A protein that offers the bare edge of a β-strand poses a double problem. A binder has to match a row of backbone hydrogen-bond donors and acceptors while also fitting the side chains on either side, which here range from oily leucine and methionine to charged arginine. The target was the aspartate carbamoyltransferase regulatory chain from a Planctomycetota bacterium, and the starting design was a 67-residue minibinder.

Target sequence: MSTTEPSTGSSTRIRQVEAISNGTVVDHIPSAVTLKVAQLLTGSNDQVFVGMNLRSSRSARKGVVKIAGRELDARILSCLALIAPEATVSIIRDYGVVKKFAVPVPDRFEGVARCANPNCVTTHERWTTRFQVVSRQPLIVRCIYCERSFAGADLSLL

Starting binder: MKYRLKDGDYESIIEFDEPPSSFGFRLNPNIKVVIIFDDEDVNKLIKGEKIEIELDGPEQSITIERL

A model of the two together, with the target as the first chain:
Amino acid sequence: MSTTEPSTGSSTRIRQVEAISNGTVVDHIPSAVTLKVAQLLTGSNDQVFVGMNLRSSRSARKGVVKIAGRELDARILSCLALIAPEATVSIIRDYGVVKKFAVPVPDRFEGVARCANPNCVTTHERWTTRFQVVSRQPLIVRCIYCERSFAGADLSLL
Amino acid sequence: MKYRLKDGDYESIIEFDEPPSSFGFRLNPNIKVVIIFDDEDVNKLIKGEKIEIELDGPEQSITIERL
């Protein structure tokens, strides 16, 4: 009968990753940070499904993360913006997308990542870390205290 | 057919009756991962070529090759 191979479109390949009835899908995640995003989204009682090595017209290879039963809060969205700024977020209800948006990348990040400079005051004292965005493509941030710059994806999230 | 999967120092042998279009595993009890193979990936596996899946930057990857 039909000998149809998997389609070349990313939506067909995403179907090989288990569907969720309600929750959140983060799509267009660079391969290098897809598992980092999955761990960011996953709590102790969550079910998370990850697709890796998907071909995309927007990038060479990408990942998708589906988390059942949860929407992302503002802190998680900030963390996501720092490590996967080109990702998109879809809210799922009854197996359907009810909202879809690009991850909003703010002008600054506060309280979402540890400064990677071991000599920074924020490493030894209970100060909220604060980073100013200095480039968006690639995403580069500068700590306002020690003034060192880092790639967003390289920072350790709090 | 038999394939060698390497993840750092960890190695396993997996077997499929047909050319694979995906490979699944659990990272932990909460996270299930599926690696998706497109036509190019499947062709490489059939030819015995290595596929490398980047996990956590360029220094960490999963490789899959036909034995």

In the starting model, the binder's fourth strand paired with the target strand running through Val48, Val50 and Met52. A script chose the changes, building each variant on the best design so far. Every structure and outcome below reflects a computer model's view of the interface, not an experiment.

## Variant 1: Leu55Phe

Binder Leu55, in a loop, rested against target Leu35 and Met52. With Leu55Phe in place, the binder was predicted to roughly match the starting design. The phenylalanine touched the same residues, suggesting that this oily patch accepted either side chain without rewarding extra bulk. Leucine stayed.

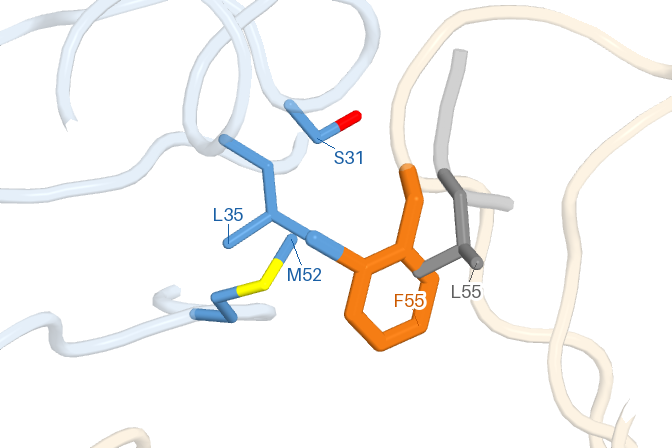
Leu55Phe near target Ser31, Leu35 and Met52, with the old side chain gray, the new one orange and target residues blue. Each close-up shows one of several predicted models, with close polar atoms joined by dashes; the discussion ignores those that don't recur across predictions.

## Variant 2: Phe37Glu

Binder Phe37, just past the pairing strand, made a backbone hydrogen bond to target Arg13. The binder bearing Phe37Glu was predicted to engage the target far less tightly than the starting design. It could not be placed reliably, leaving no new contacts to interpret. The ring may have supported the binder's own loop shape.

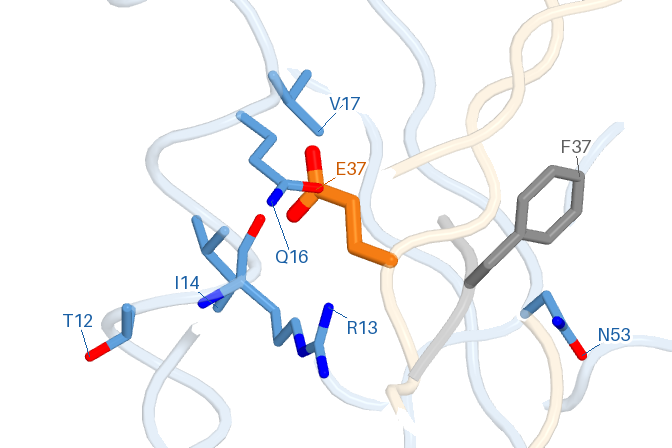
Phe37Glu laid onto the earlier design's pose, near target Arg13, Gln16 and Asn53.

## Variant 3: Val33Tyr and Val34Thr

On the pairing strand, binder Val33 nestled against target Val50 and Met52, while Val34 hydrogen-bonded to them backbone to backbone. Together, Val33Tyr and Val34Thr seemed unfavorable to predicted binding, and no trustworthy arrangement of the complex emerged. Tyrosine may have been too large for the valine's spot, but neither change was tested alone.

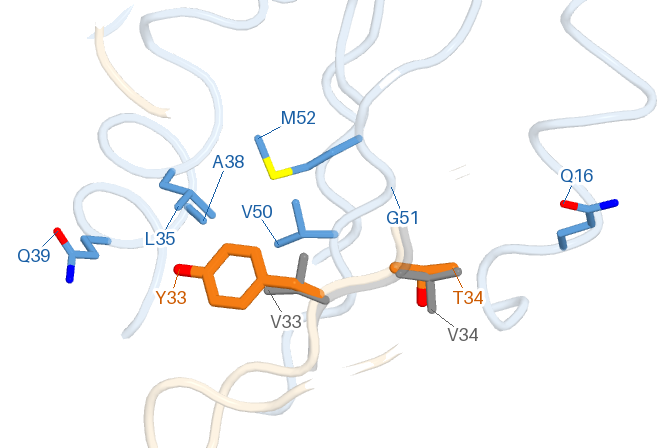
Val33Tyr and Val34Thr laid onto the earlier design's pose, near target Leu35, Val50 and Met52.

## Variant 4: Val34Glu and Glu54Arg

Binder Val34 contributed backbone pairing, and Glu54, on the fifth strand, lay against target Ala32. For the variant with Val34Glu and Glu54Arg, the computed strength of binding grew, making it the best design so far.

Glu34 kept the pairing and reached target Gln16, while Arg54 only grazed target Ser31 and Ala32. Nearby, binder Asp56 settled against target Ala32 and Val33 and formed a backbone hydrogen bond with Ala32, although binder Leu55 left target Leu35. That new foothold may explain the gain, but the credit cannot be divided between the changes. Both were carried forward.

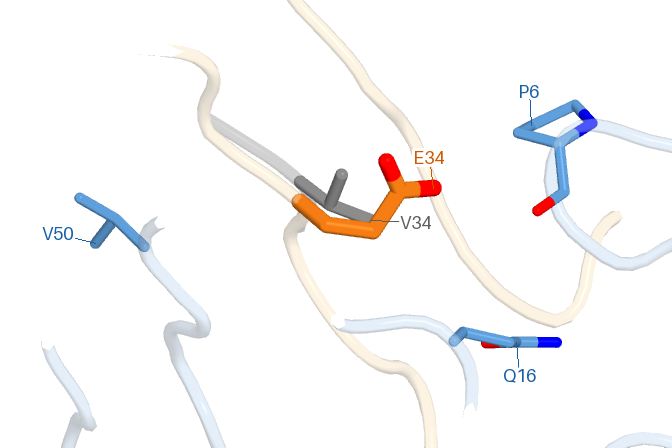
Val34Glu with target Pro6, Gln16 and Val50.

## Variant 5: Glu34Ile and Ile36Leu

Both positions took part in strand pairing, with binder Glu34 also touching target Gln16, and binder Ile36 touching target Arg13, Val17 and Leu54. Taken together, Glu34Ile and Ile36Leu appeared to disfavor binding in the model.

The backbone bonds survived. Ile34 added target Val17, Leu36 traded Val17 for Gln16, and binder Asp56 no longer rested against target Ala32. Binder Lys32 gained a salt bridge to target Glu18. These mixed shifts offer no clear explanation, and both changes were dropped.

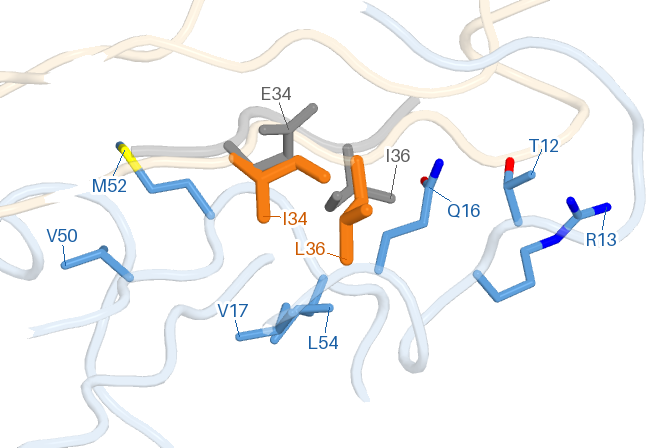
Glu34Ile and Ile36Leu among target Arg13, Gln16, Val17, Met52 and Leu54.

## Variant 6: Asp38Leu and Asp39Ala

Where a loop led into the binder's first helix, Asp38 formed salt bridges with target Arg55 and Arg61, and Asp39 with target Arg13. Asp38Leu and Asp39Ala were evaluated together, and the prediction was strongly unfavorable.

Leu38 lay against target Leu54 and the same arginines but could not balance their charge, and Ala39 made no lasting contact. New salt bridges elsewhere, including binder Glu40 to target Arg61, did not rescue the variant. Lost charge pairing was the likely cause, though each aspartate's share is unknown.

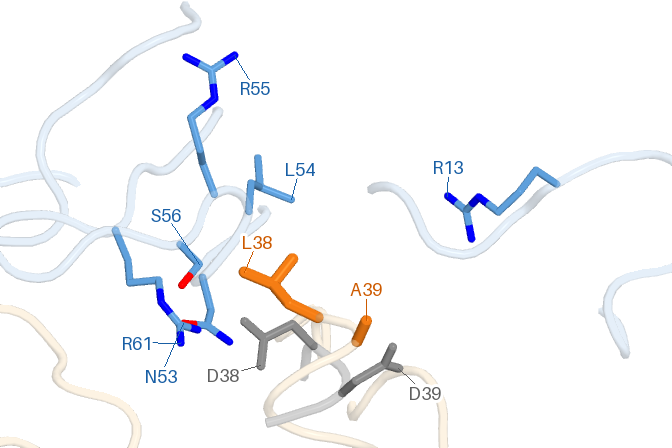
Asp38Leu and Asp39Ala with target Arg13, Leu54, Arg55 and Arg61.

## Variant 7: Arg54Tyr

Binder Arg54 only brushed target Ser31 and Ala32. With Arg54Tyr in place, the binder was predicted to underperform the best design so far. Tyrosine skimmed Ser31, and binder Asp56 lost its hold on target Ala32 and Val33, including the backbone hydrogen bond. Position 54 may therefore have acted indirectly, by influencing how the following loop sat.

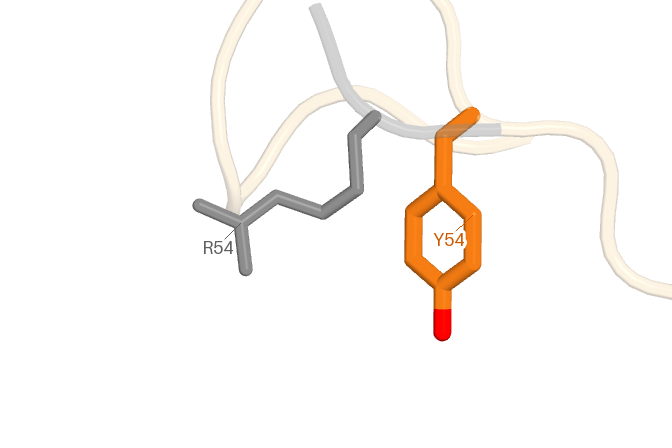
Arg54Tyr, with no target residue close enough to be drawn.

## Variant 8: Ser22Val

Binder Ser22, on the third strand, hydrogen-bonded to target Gln16. The binder bearing Ser22Val was expected to engage the target less tightly than the best design so far. Valine has no hydroxyl and found no stable contact, so the change probably gave up a polar interaction for nothing in return.

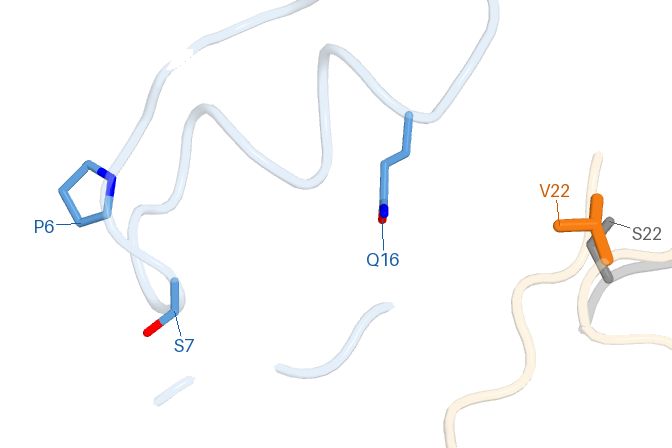
Ser22Val beside target Pro6, Ser7 and Gln16.

## Variant 9: Asn30Phe

Binder Asn30, in the loop before the pairing strand, touched target Thr42, hydrogen-bonded to the backbone of Ser44 and Asp46, and paired its own backbone with Val48. Placed in the best design so far, Asn30Phe seemed unfavorable to modelled binding.

Phenylalanine kept the Val48 bond and lay against target Thr42 and Asn45, while binder Val33 lost touch with target Leu35. The likely cost was the amide's hydrogen bonds to the target loop, which a hydrocarbon ring cannot replace.

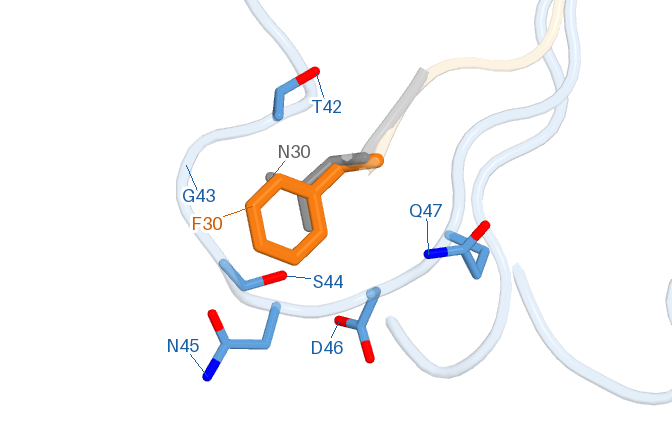
Asn30Phe beside the target stretch from Thr42 to Gln47.

## Variant 10: Asp7Phe

Binder Asp7, on the first strand, had no consistent contact with the target. For the Asp7Phe variant, the predicted strength of binding grew, and it became the best design so far.

The new ring reached Leu35 on a target helix, and binder Ile35 gained contact with target Met52. Binder Asp56 gave up its contact with target Val33 and a salt bridge to Lys36. Covering more oily surface probably outweighed those losses.

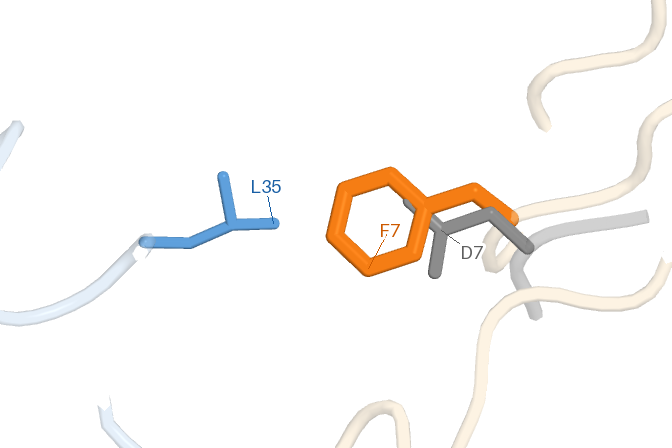
Asp7Phe with target Leu35.

## Variant 11: Asn30Leu and Ile53Ser

Binder Asn30 held the backbone of target Ser44 and Asp46, while Ile53, on the binder's fifth strand, leaned on target Asn53. As a pair, Asn30Leu and Ile53Ser appeared to disfavor predicted binding heavily.

Leu30 touched target Thr42 and Asn45 but lacked the side-chain hydrogen bonds, and Ser53 met target Leu54 instead of Asn53. The whole binder shifted, separating its Ile35 from target Met52. Weakening both ends of the interface may have let it slide.

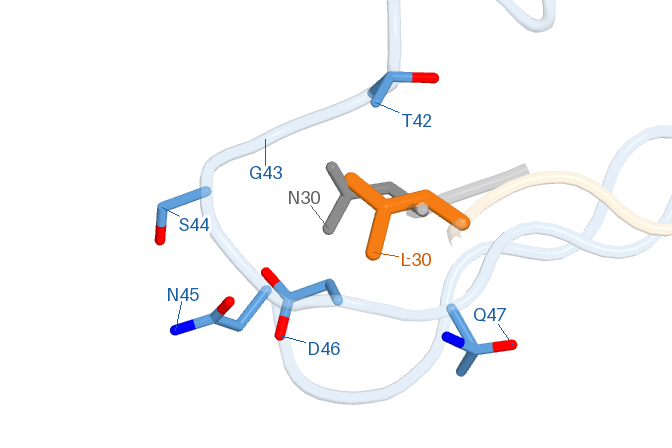
Asn30Leu near target Thr42, Ser44, Asn45 and Asp46.

## Variant 12: Ile53Gln

Here binder Ile53, the neighbor of target Asn53, was changed alone. Ile53Gln was evaluated for its effect on binding, and the computed verdict was strongly unfavorable.

Glutamine contacted target Leu54 instead. Despite some gains elsewhere, binder Asp41 lost its hydrogen bond to target Asn53, binder Val33 left target Met52, and binder Leu27 left target Gln39. Both polar replacements tried at this position were consistent with a need for a branched, nonpolar side chain to brace the region.

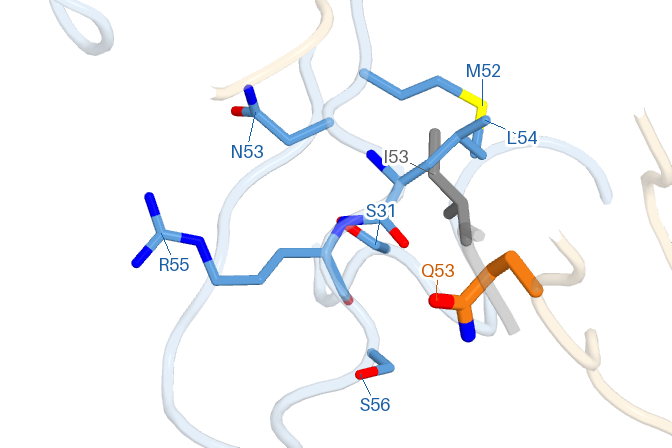
Ile53Gln near target Met52, Asn53, Leu54 and Arg55.

## Variant 13: Ile31Leu and Asp41Glu

Binder Ile31, on the pairing strand, fitted among target Ala38, Gln39, Thr42 and Val48. Asp41, in the binder's first helix, hydrogen-bonded to target Asn53 and formed a salt bridge with Arg61. With Ile31Leu and Asp41Glu in place, the binder was predicted to underperform the best design so far.

Glu41 preserved both interactions, but Leu31 reached only Ala38 and Val48, and binder Asn30 lost its contacts with target Thr42 and Asp46. This hints that isoleucine's shape mattered, although the paired changes leave the cause unresolved.

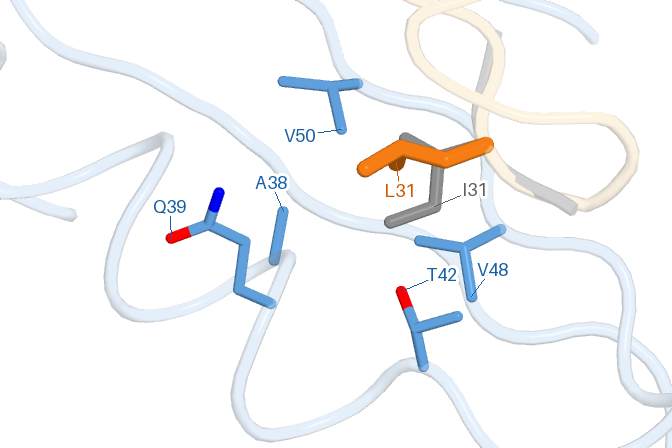
Ile31Leu among target Ala38, Gln39, Thr42, Val48 and Val50.

## Variant 14: Ile35Tyr and Arg54Lys

Binder Ile35, on the pairing strand, sat against target Met52, and binder Arg54 lightly touched target Ser31 and Ala32. The binder bearing Ile35Tyr and Arg54Lys was modelled as engaging the target far less tightly than the best design so far.

Tyr35 kept Met52 and added a hydrogen bond to target Asn53, while Lys54 had no persistent partner. The binder moved, pulling its Phe7 off target Leu35 and breaking the salt bridges from Asp38 to target Arg55 and from Asp41 to target Arg61. The bulky ring may have forced that move, but a role for the lysine cannot be excluded.

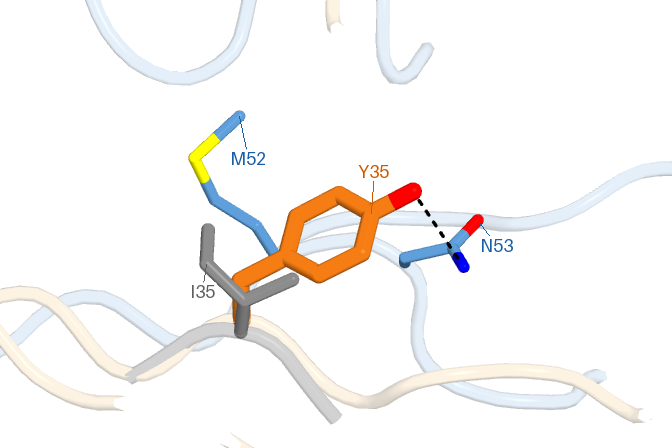
Ile35Tyr with target Met52 and Asn53.

## Variant 15: Ser22Tyr and Ile35Trp

By this stage binder Ser22 made only glancing contact with target Gln16, while binder Ile35 still rested on target Met52. Placed in the best design so far, Ser22Tyr and Ile35Trp seemed highly unfavorable to predicted binding.

Tyr22 reached target Thr8, Gly9 and Arg15, and Trp35 lay on target Asn53 instead of Met52. Again the binder shifted with a large aromatic residue at position 35. That suggests limited room there, though neither ring was tried alone.

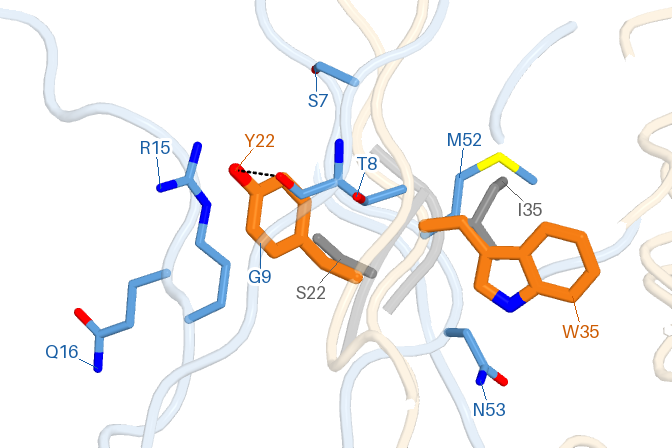
Ser22Tyr and Ile35Trp with target Thr8, Gly9, Arg15, Met52 and Asn53.

## Variant 16: Phe37Arg

In the best design so far, binder Phe37 scarcely reached target Asn53. For the Phe37Arg variant, the computed strength of binding shrank sharply. Arginine merely grazed target Arg13, and such faint contacts do not explain the drop. Since both an acid and a base fared badly here, the phenylalanine may have been holding the binder's own structure in place.

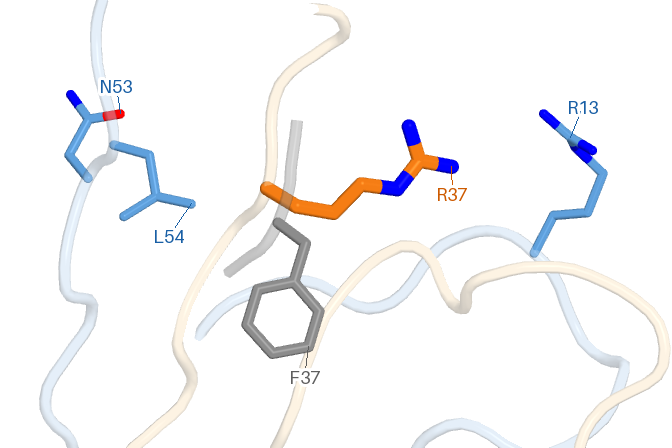
Phe37Arg near target Arg13, Asn53 and Leu54.

## The resulting design

The best design overall was variant 10, carrying Asp7Phe, Val34Glu and Glu54Arg. It was predicted to bind far better than the starting design, and its interface was modelled with confidence.

Final binder: MKYRLKFGDYESIIEFDEPPSSFGFRLNPNIKVEIIFDDEDVNKLIKGEKIEIRLDGPEQSITIERL

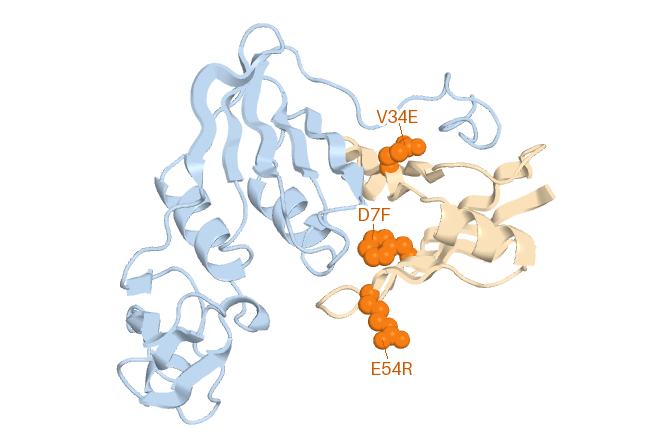
The whole final complex, with the target pale blue, the binder pale orange and side chains that differ from the start as orange spheres.

## What this target wants

The predictions favored a binder whose backbone, from positions 30 to 36, paired with target Val48, Val50 and Met52. Compact, branched nonpolar side chains suited binder positions 31, 33, 35 and 36, along with isoleucine at 53, and phenylalanine at 7 extended the oily contact over target Leu35.

Around that core, they favored specific polar partners: binder Asn30 for the backbone of target Ser44 and Asp46, binder Ser22 and Glu34 near target Gln16, and acids at binder positions 38 and 41 facing target Arg55 and Arg61. Binder Phe37 and Arg54 were worth keeping despite making little direct contact.

The predictions argued against nonpolar replacements for the hydrogen-bonding and salt-bridging residues, polar side chains at 53, charges at 37 and, more tentatively, large rings at 33 or 35.